Shaping a minibinder against a DUF2147 domain protein

The target is a DUF2147 domain-containing protein from Saprospirales, and the sequence used here may be just one domain of it.

Target sequence: MKKSVFCFLLSLVTVACMGQQKITGMWKNIDDEDGKEKSHIQIFEKNGKLHAKVVKLLANATVRVCEKCSGANKNKPIEGMEILWDLKKVSDKEYEDGKILNPKNGKEYDCFISLVEPNKLKVRGYMGVSMFGKTQYWYRVN

Its site combines the strand residues Lys107, Tyr109, Arg124, Gly125, Tyr126, Gly133 and Lys134 with a loop made of Met127, Gly128, Val129, Ser130, Met131 and Phe132.

The starting design is a helical minibinder of 65 residues: SIIEEIKKFLRYLAKQNGVDVSEANVEKGVAALKKAAKDDDLDFVMDDLSEEAKEKMKKLLDQLQ

The two are predicted to dock like this:
Amino acid sequence: MKKSVFCFLLSLVTVACMGQQKITGMWKNIDDEDGKEKSHIQIFEKNGKLHAKVVKLLANATVRVCEKCSGANKNKPIEGMEILWDLKKVSDKEYEDGKILNPKNGKEYDCFISLVEPNKLKVRGYMGVSMFGKTQYWYRVN
Amino acid sequence: SIIEEIKKFLRYLAKQNGVDVSEANVEKGVAALKKAAKDDDLDFVMDDLSEEAKEKMKKLLDQLQ
């Protein structure tokens, strides 16, 4: 009886984990200039909103410190830095009204993200209106 | 005025891209362009624009000085 209950609980846990294509988790970005992977970024939930931090900065990344940042991020290592914050849920696949930091120039932009494929995340930074901005794609790490 | 020419071009670009052309969005767009010009960030805000549109907008923004 106890062994059967244990096996059933394990099956439920694995099925639940496989059934979700959630935005939280580990992502990689590709540098627009050379087409190479530069960082791994963890997206996580904090107080009901999505945030992201650079958890690994790969060895080929040439900019490794945010010299142009203001405030607490000035001259801090990019590895470990929070670069995306305060994204509010619109749906299971779309979060909006957040901010994104570009550590290369220290500038912050308005941001929305959307899951366009199970392993491909659209990340758009913009200023004022969404037409004035730039889109990146992050890809799920696994 | 140069501002009205920028607004007219913004309305044209918004229409070509199927974007809302409300007066509030036109004003936000002008403010974003002026801030980006001041902060040397025009390449970011105009990344989606054609090279022709970028060139025309830069000329209009230069005349605003």

All structures and effects on binding below are computed, not measured. Each round mutates the running best and is judged against it.

Q: What does Asn17Met + Gly29Asp do to the starting binder?

A: The pair is predicted to impair binding greatly. In binder helix 1, Met17 rests against target Met131, which asparagine only grazed. In helix 2, Asp29 meets target Phe132 and hydrogen-bonds to the backbone of Val129. Elsewhere, target Lys107 loses its bonds to binder Asp39 and Asp41. A charge beside nonpolar loop residues may be costly, but the two mutations are not separated. The starting design stays.

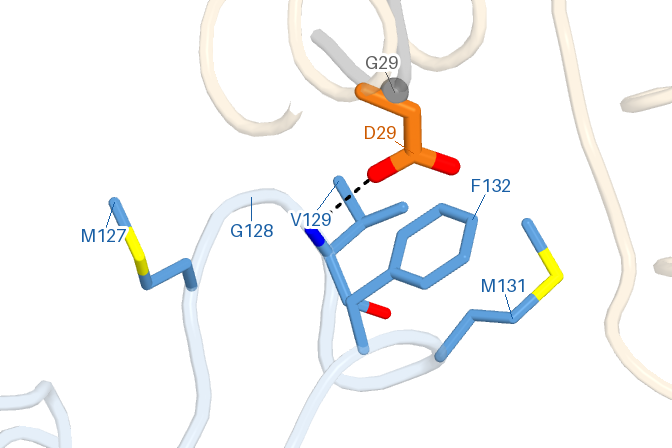
Gly29Asp beside target Met127, Val129, Met131 and Phe132, with the old side chain in gray, the new in orange and target residues in blue. Only one of the repeated predictions is pictured each time, with dashes for its possible hydrogen bonds; some don't hold up in repeat predictions, and the text doesn't count them.

Q: How does Asp48Arg fare?

A: It is predicted to impair binding and is dropped. Asp48, in a binder loop, forms a salt bridge with target Arg124. Arginine puts a positive charge there instead, and the repulsion probably outweighs its new contact with target Met131.

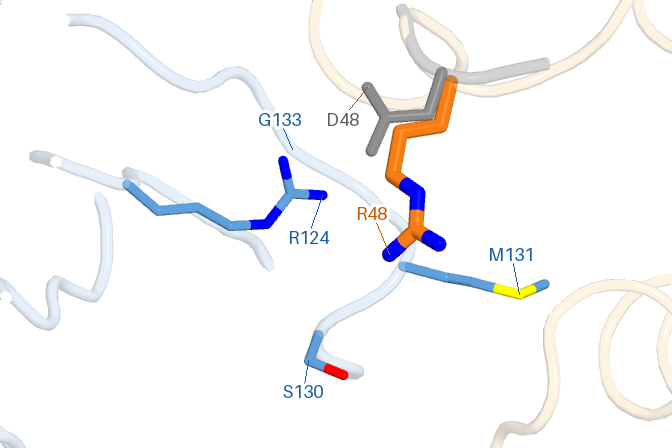
Asp48Arg with target Arg124, Ser130, Met131 and Gly133.

Q: What follows from Leu10Arg + Ala14Val?

A: These helix 1 mutations are predicted to impair binding severely, so neither is kept. Binder Leu10 lay against target Phe132, and Ala14 brushed target Met131, while neither replacement holds a lasting contact. Losing leucine's nonpolar fit against the aromatic ring is a plausible cause, though the valine may contribute.

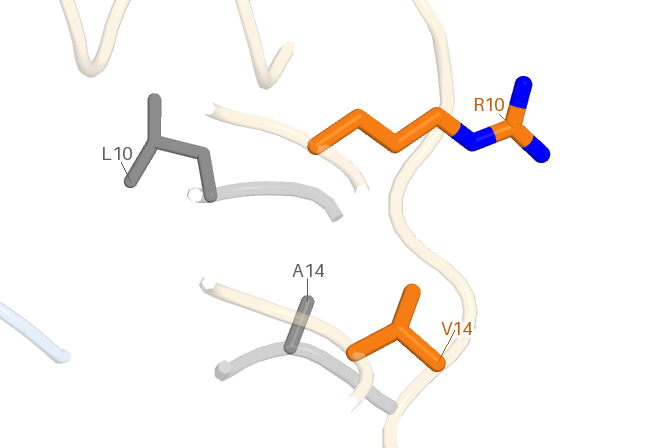
Leu10Arg + Ala14Val, with the old binder laid onto the new pose.

Q: What is the effect of Leu33Phe?

A: A large impairment of binding is predicted, and leucine stays. Either side chain reaches target Phe132 from helix 2, but with phenylalanine the neighbors rearrange. Binder Leu10 switches from target Phe132 to Met131, and binder Ala36 replaces Ala32 against target Met127. The bulkier ring seems to disturb the fit around the loop.

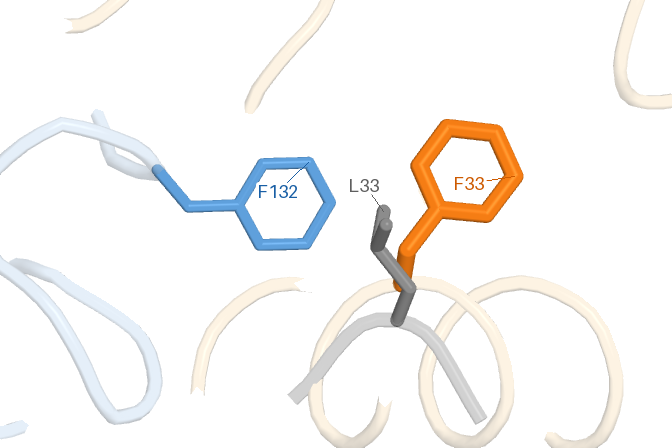
Leu33Phe next to target Phe132.

Q: What happens with Asn17His?

A: This mutation is predicted to improve binding, and it gives the new running best. Where asparagine scarcely reached target Met131, histidine settles against it from helix 1. Its flat ring probably offers the flexible methionine a broader surface.

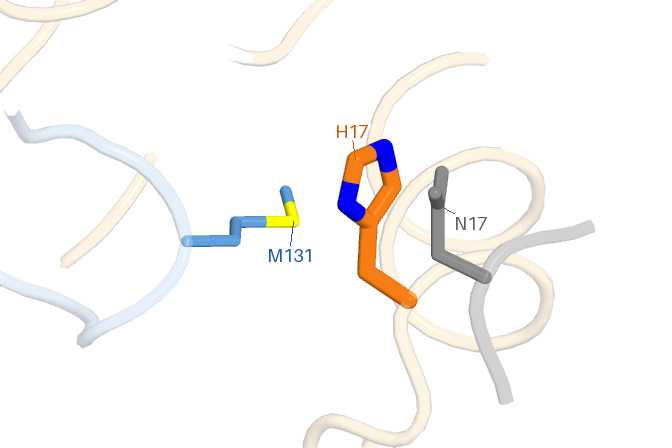
Asn17His next to target Met131.

Q: What does Asp40Asn + Gln63Glu do?

A: Predicted binding is essentially unchanged, so the running best still carries only Asn17His. Binder loop position 40 just skims target Lys107 as either residue, and position 63 in helix 4 has no persistent target contact. Both appear too peripheral for their charge to matter much.

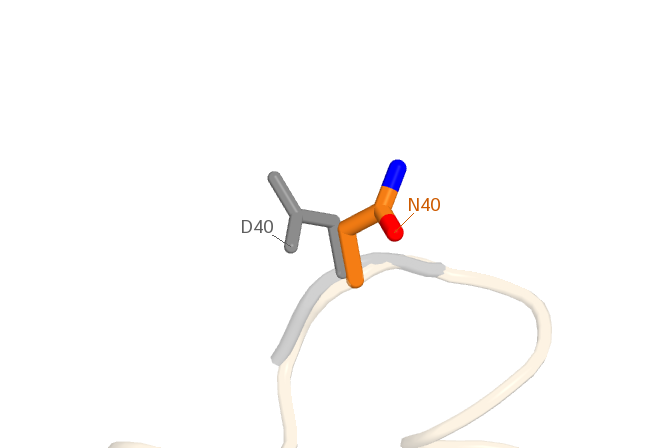
A close view of Asp40Asn in the binder.

Q: How does Leu33Phe fare with binder His17 in place?

A: Again it is predicted to impair binding greatly and is discarded. Binder Phe33 still meets target Phe132, now joined by binder Leu13 and Met57, while binder Lys28 leaves target Gly128. The same outcome in two backgrounds suggests that leucine's shape suits this spot, and that gathering more side chains around a ring need not help.

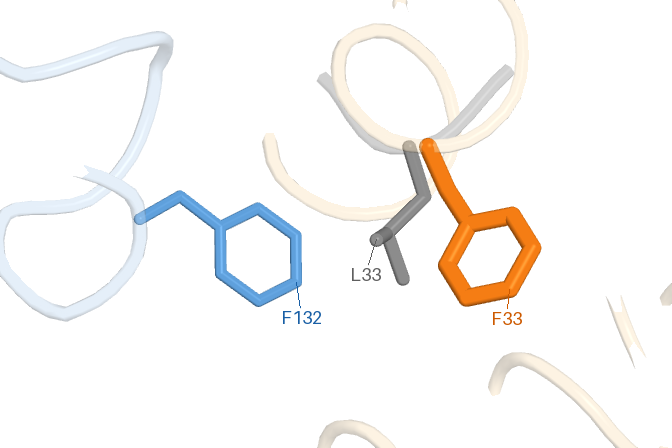
Leu33Phe in the His17 binder, with target Phe132.

Q: What comes of Gly29Ala?

A: The prediction is for about the same binding, and glycine remains. The added methyl group turns glancing contacts with target Val129 and Phe132 into closer packing. Helix 2 apparently has room for a small nonpolar group here, but gains little from it.

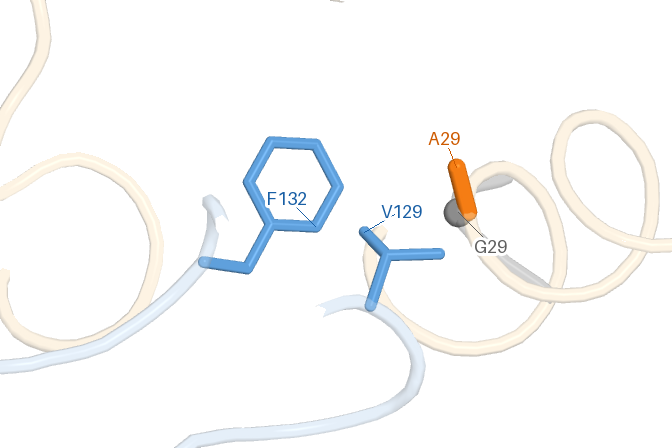
Gly29Ala with target Val129 and Phe132.

Q: And Ala32Asn?

A: It is predicted to impair binding sharply and is not kept. Like alanine, Asn32 in helix 2 lies against target Met127, and it adds a hydrogen bond to that residue's backbone. However, binder Asp41 loses its salt bridge to target Lys107, and binder Phe44 parts from target Tyr126. Accommodating the larger, polar side chain may pull helix 3 out of place.

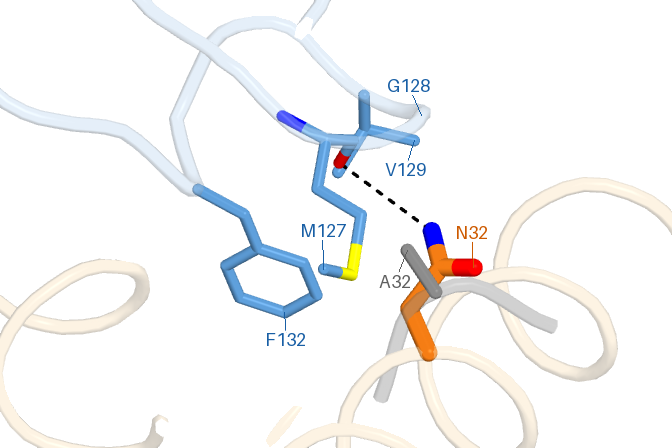
Ala32Asn among target Met127, Gly128, Val129 and Phe132.

Q: What is the result of Ala14Arg + Val45Glu?

A: Together they are predicted to impair binding severely, leaving the running best as it is. Binder Ala14 sat against target Met131, and Val45 in helix 3 against target Met127 and Phe132. The variant cannot be placed reliably on the target, so its contacts are unknown. Charged groups would plausibly suit these nonpolar surroundings poorly, but neither mutation can be singled out.

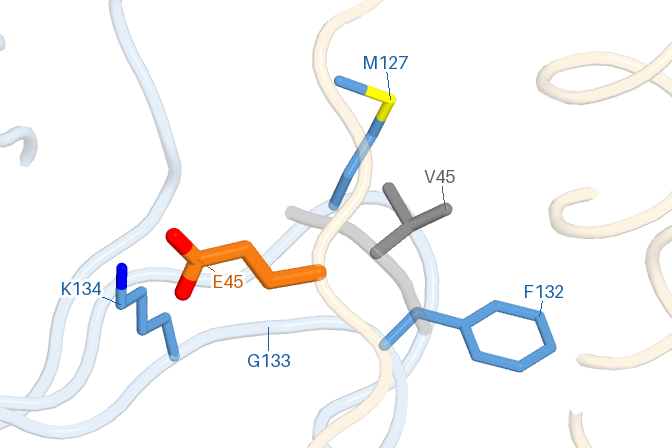
Val45Glu with target Met127, Phe132, Gly133 and Lys134, the variant laid onto the earlier design's pose.

Q: What about Val45Ile + Asp48Trp?

A: Binding is predicted to be greatly impaired, and both are dropped. The mutations enlarge the side chain facing target Met127 and Phe132 and remove the acid paired with target Arg124. Crowding is possible, but the modelled arrangement is too uncertain for contacts to explain the result.

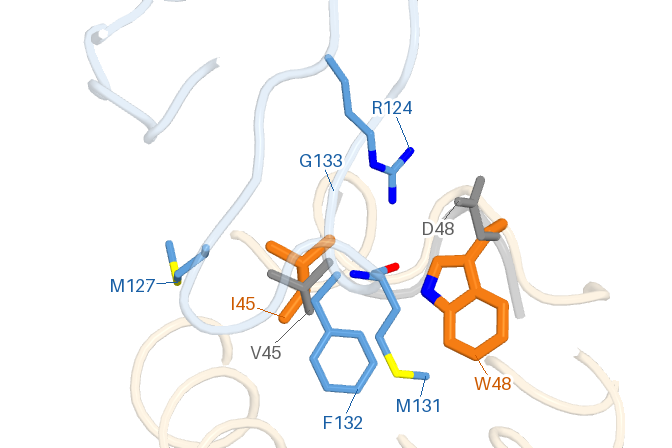
Val45Ile + Asp48Trp with target Arg124, Met127, Met131 and Phe132.

Q: What does Asp48Gln change?

A: It leaves predicted binding about level, so aspartate stays. Glutamine trades the salt bridge with target Arg124 for a hydrogen bond. Read alongside Asp48Arg, this suggests that a neutral polar partner serves about as well as an acid, whereas a positive one does not.

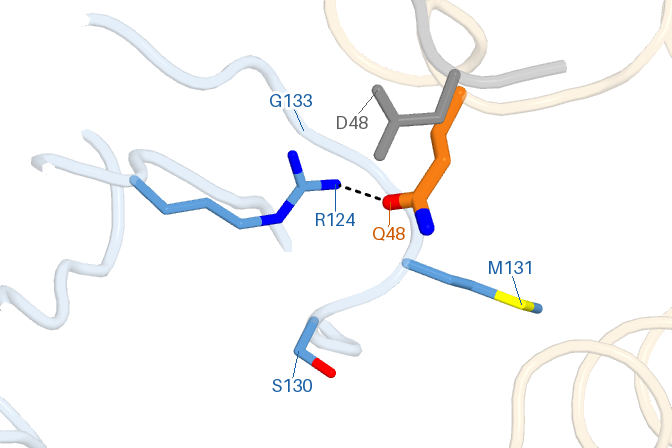
Asp48Gln with target Arg124, Ser130, Met131 and Gly133.

Q: How does Ala32Ser + Asp41Tyr turn out?

A: This pair is predicted to impair binding heavily and is set aside. Binder Ser32 keeps its contact with target Met127 and hydrogen-bonds to that residue's backbone. In helix 3, Tyr41 touches target Lys107, Tyr109 and Met127, but lacks aspartate's salt bridge to the lysine and hydrogen bond to the tyrosine. Those losses may be responsible, although the Ala32Asn round makes a polar residue at binder position 32 suspect too.

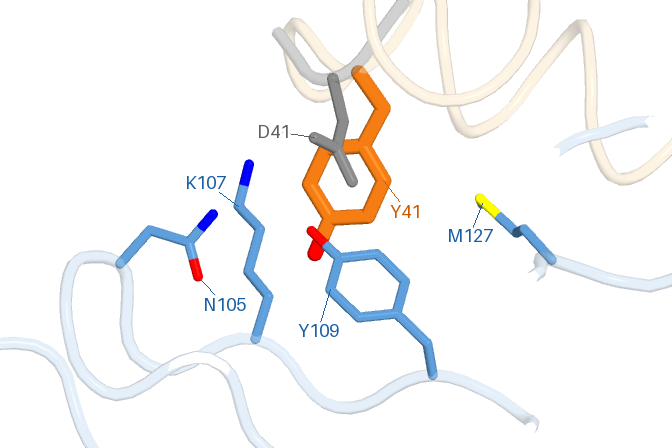
Asp41Tyr with target Asn105, Lys107, Tyr109 and Met127.

Q: What follows from Phe44Asn?

A: The mutation is predicted to impair binding, and phenylalanine is retained. From helix 3, its ring spreads across target Tyr109, Gly125, Tyr126, Gly133 and Lys134, whereas asparagine makes only faint contacts. Target Lys107 also shifts its salt bridge from binder Asp41 to Asp39. The target's glycines probably leave a shallow surface that a ring covers better than a small amide can.

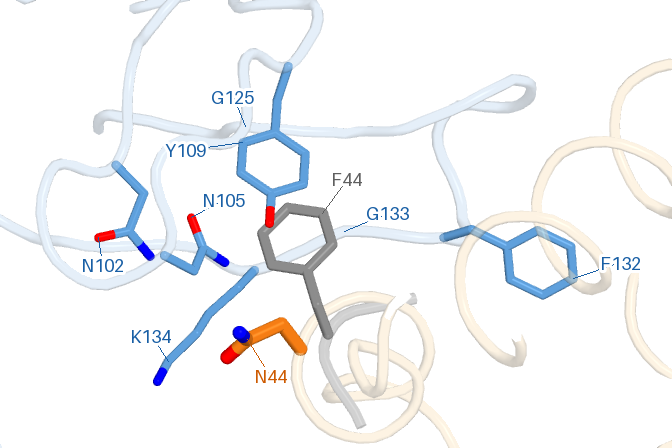
Phe44Asn with target residues including Asn105, Tyr109, Gly125, Gly133 and Lys134.

Q: What happens with Ala14Phe + Val19Glu?

A: The pair is predicted to improve binding, and both join His17 in the running best. Binder Phe14 reaches target Val129 as well as Met131, which alanine already touched. In the following binder loop, Glu19 keeps valine's contact with target Met131 and adds hydrogen bonds to its backbone and to target Ser130. Binder Leu13 lets go of that methionine. The gain could come from wider nonpolar cover, the hydrogen bonds or both.

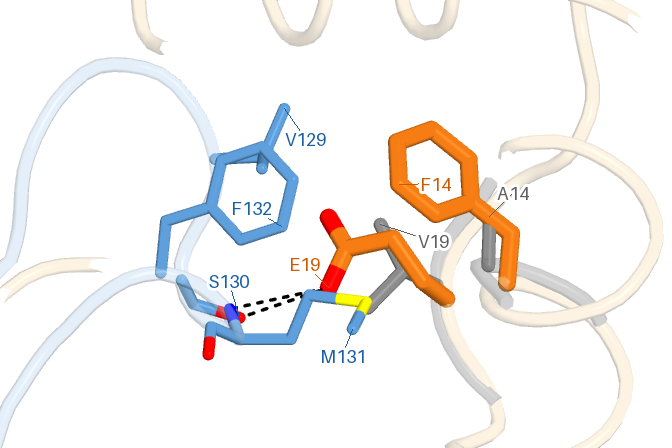
Ala14Phe + Val19Glu with target Val129, Ser130, Met131 and Phe132.

Q: What is the effect of Val45Asn?

A: It is predicted to impair binding greatly, so valine stays. Binder Asn45 gives up target Met127 and Phe132 for Lys134. Binder Asp47 gains polar bonds to target Arg124 and Thr135, but binder Ala32 leaves target Met127 and binder Asp41 loses its salt bridge. Valine's compact nonpolar side chain likely helps seat the surrounding interface.

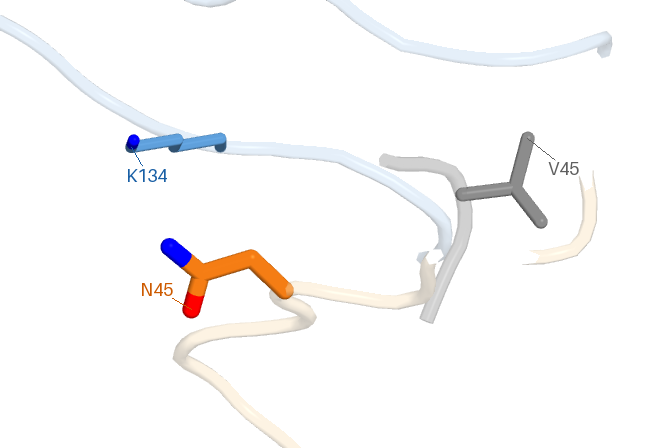
Val45Asn with target Lys134, the old binder laid onto the new pose.

Q: How does Phe14Tyr fare?

A: Little change in binding is predicted, and Phe14 remains in the binder. Both rings rest on target Val129 and Met131, so the hydroxyl group seems to be tolerated without adding anything.

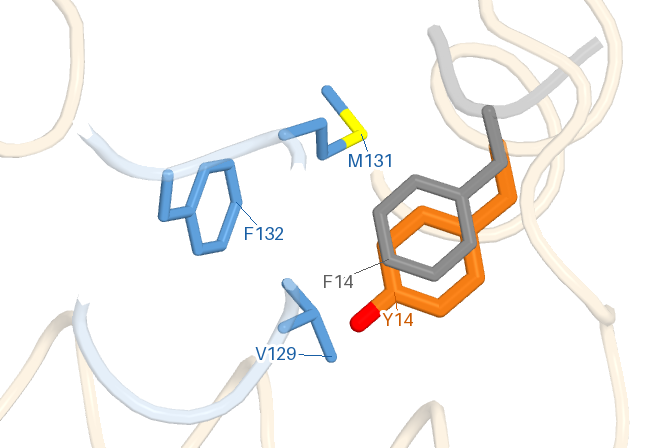
Phe14Tyr with target Val129, Met131 and Phe132.

The overall best design carries Ala14Phe + Asn17His + Val19Glu, which together are predicted to improve binding greatly over the start.

Final sequence: SIIEEIKKFLRYLFKQHGEDVSEANVEKGVAALKKAAKDDDLDFVMDDLSEEAKEKMKKLLDQLQ

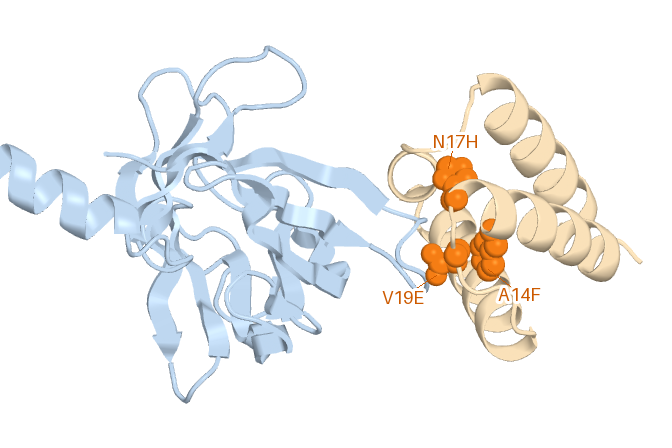
The whole final complex, with the target pale blue, the binder pale orange and the side chains that differ from the start as orange spheres.

The predictions favor a binder that surrounds the target's loop with nonpolar side chains of fitting size. Binder Leu10 and Leu33 meet target Phe132, binder Ala32 and Lys35 lie along target Met127, and binder Val45 touches both target residues. Around target Val129, Ser130 and Met131, they favor histidine at binder position 17 and the combination of an aromatic ring at 14 with glutamate at 19.

On the strands, the predictions favor the broad ring of binder Phe44, binder Asp41 paired with target Lys107 and Tyr109, and an acid or neutral amide at binder position 48 facing target Arg124. In the binder, they argue against arginine at 48, phenylalanine at 33 and asparagine at 32, 44 or 45. Charges at 10, 14, 29 and 45, and tyrosine at 41, also look best avoided, though that evidence comes only from paired mutations.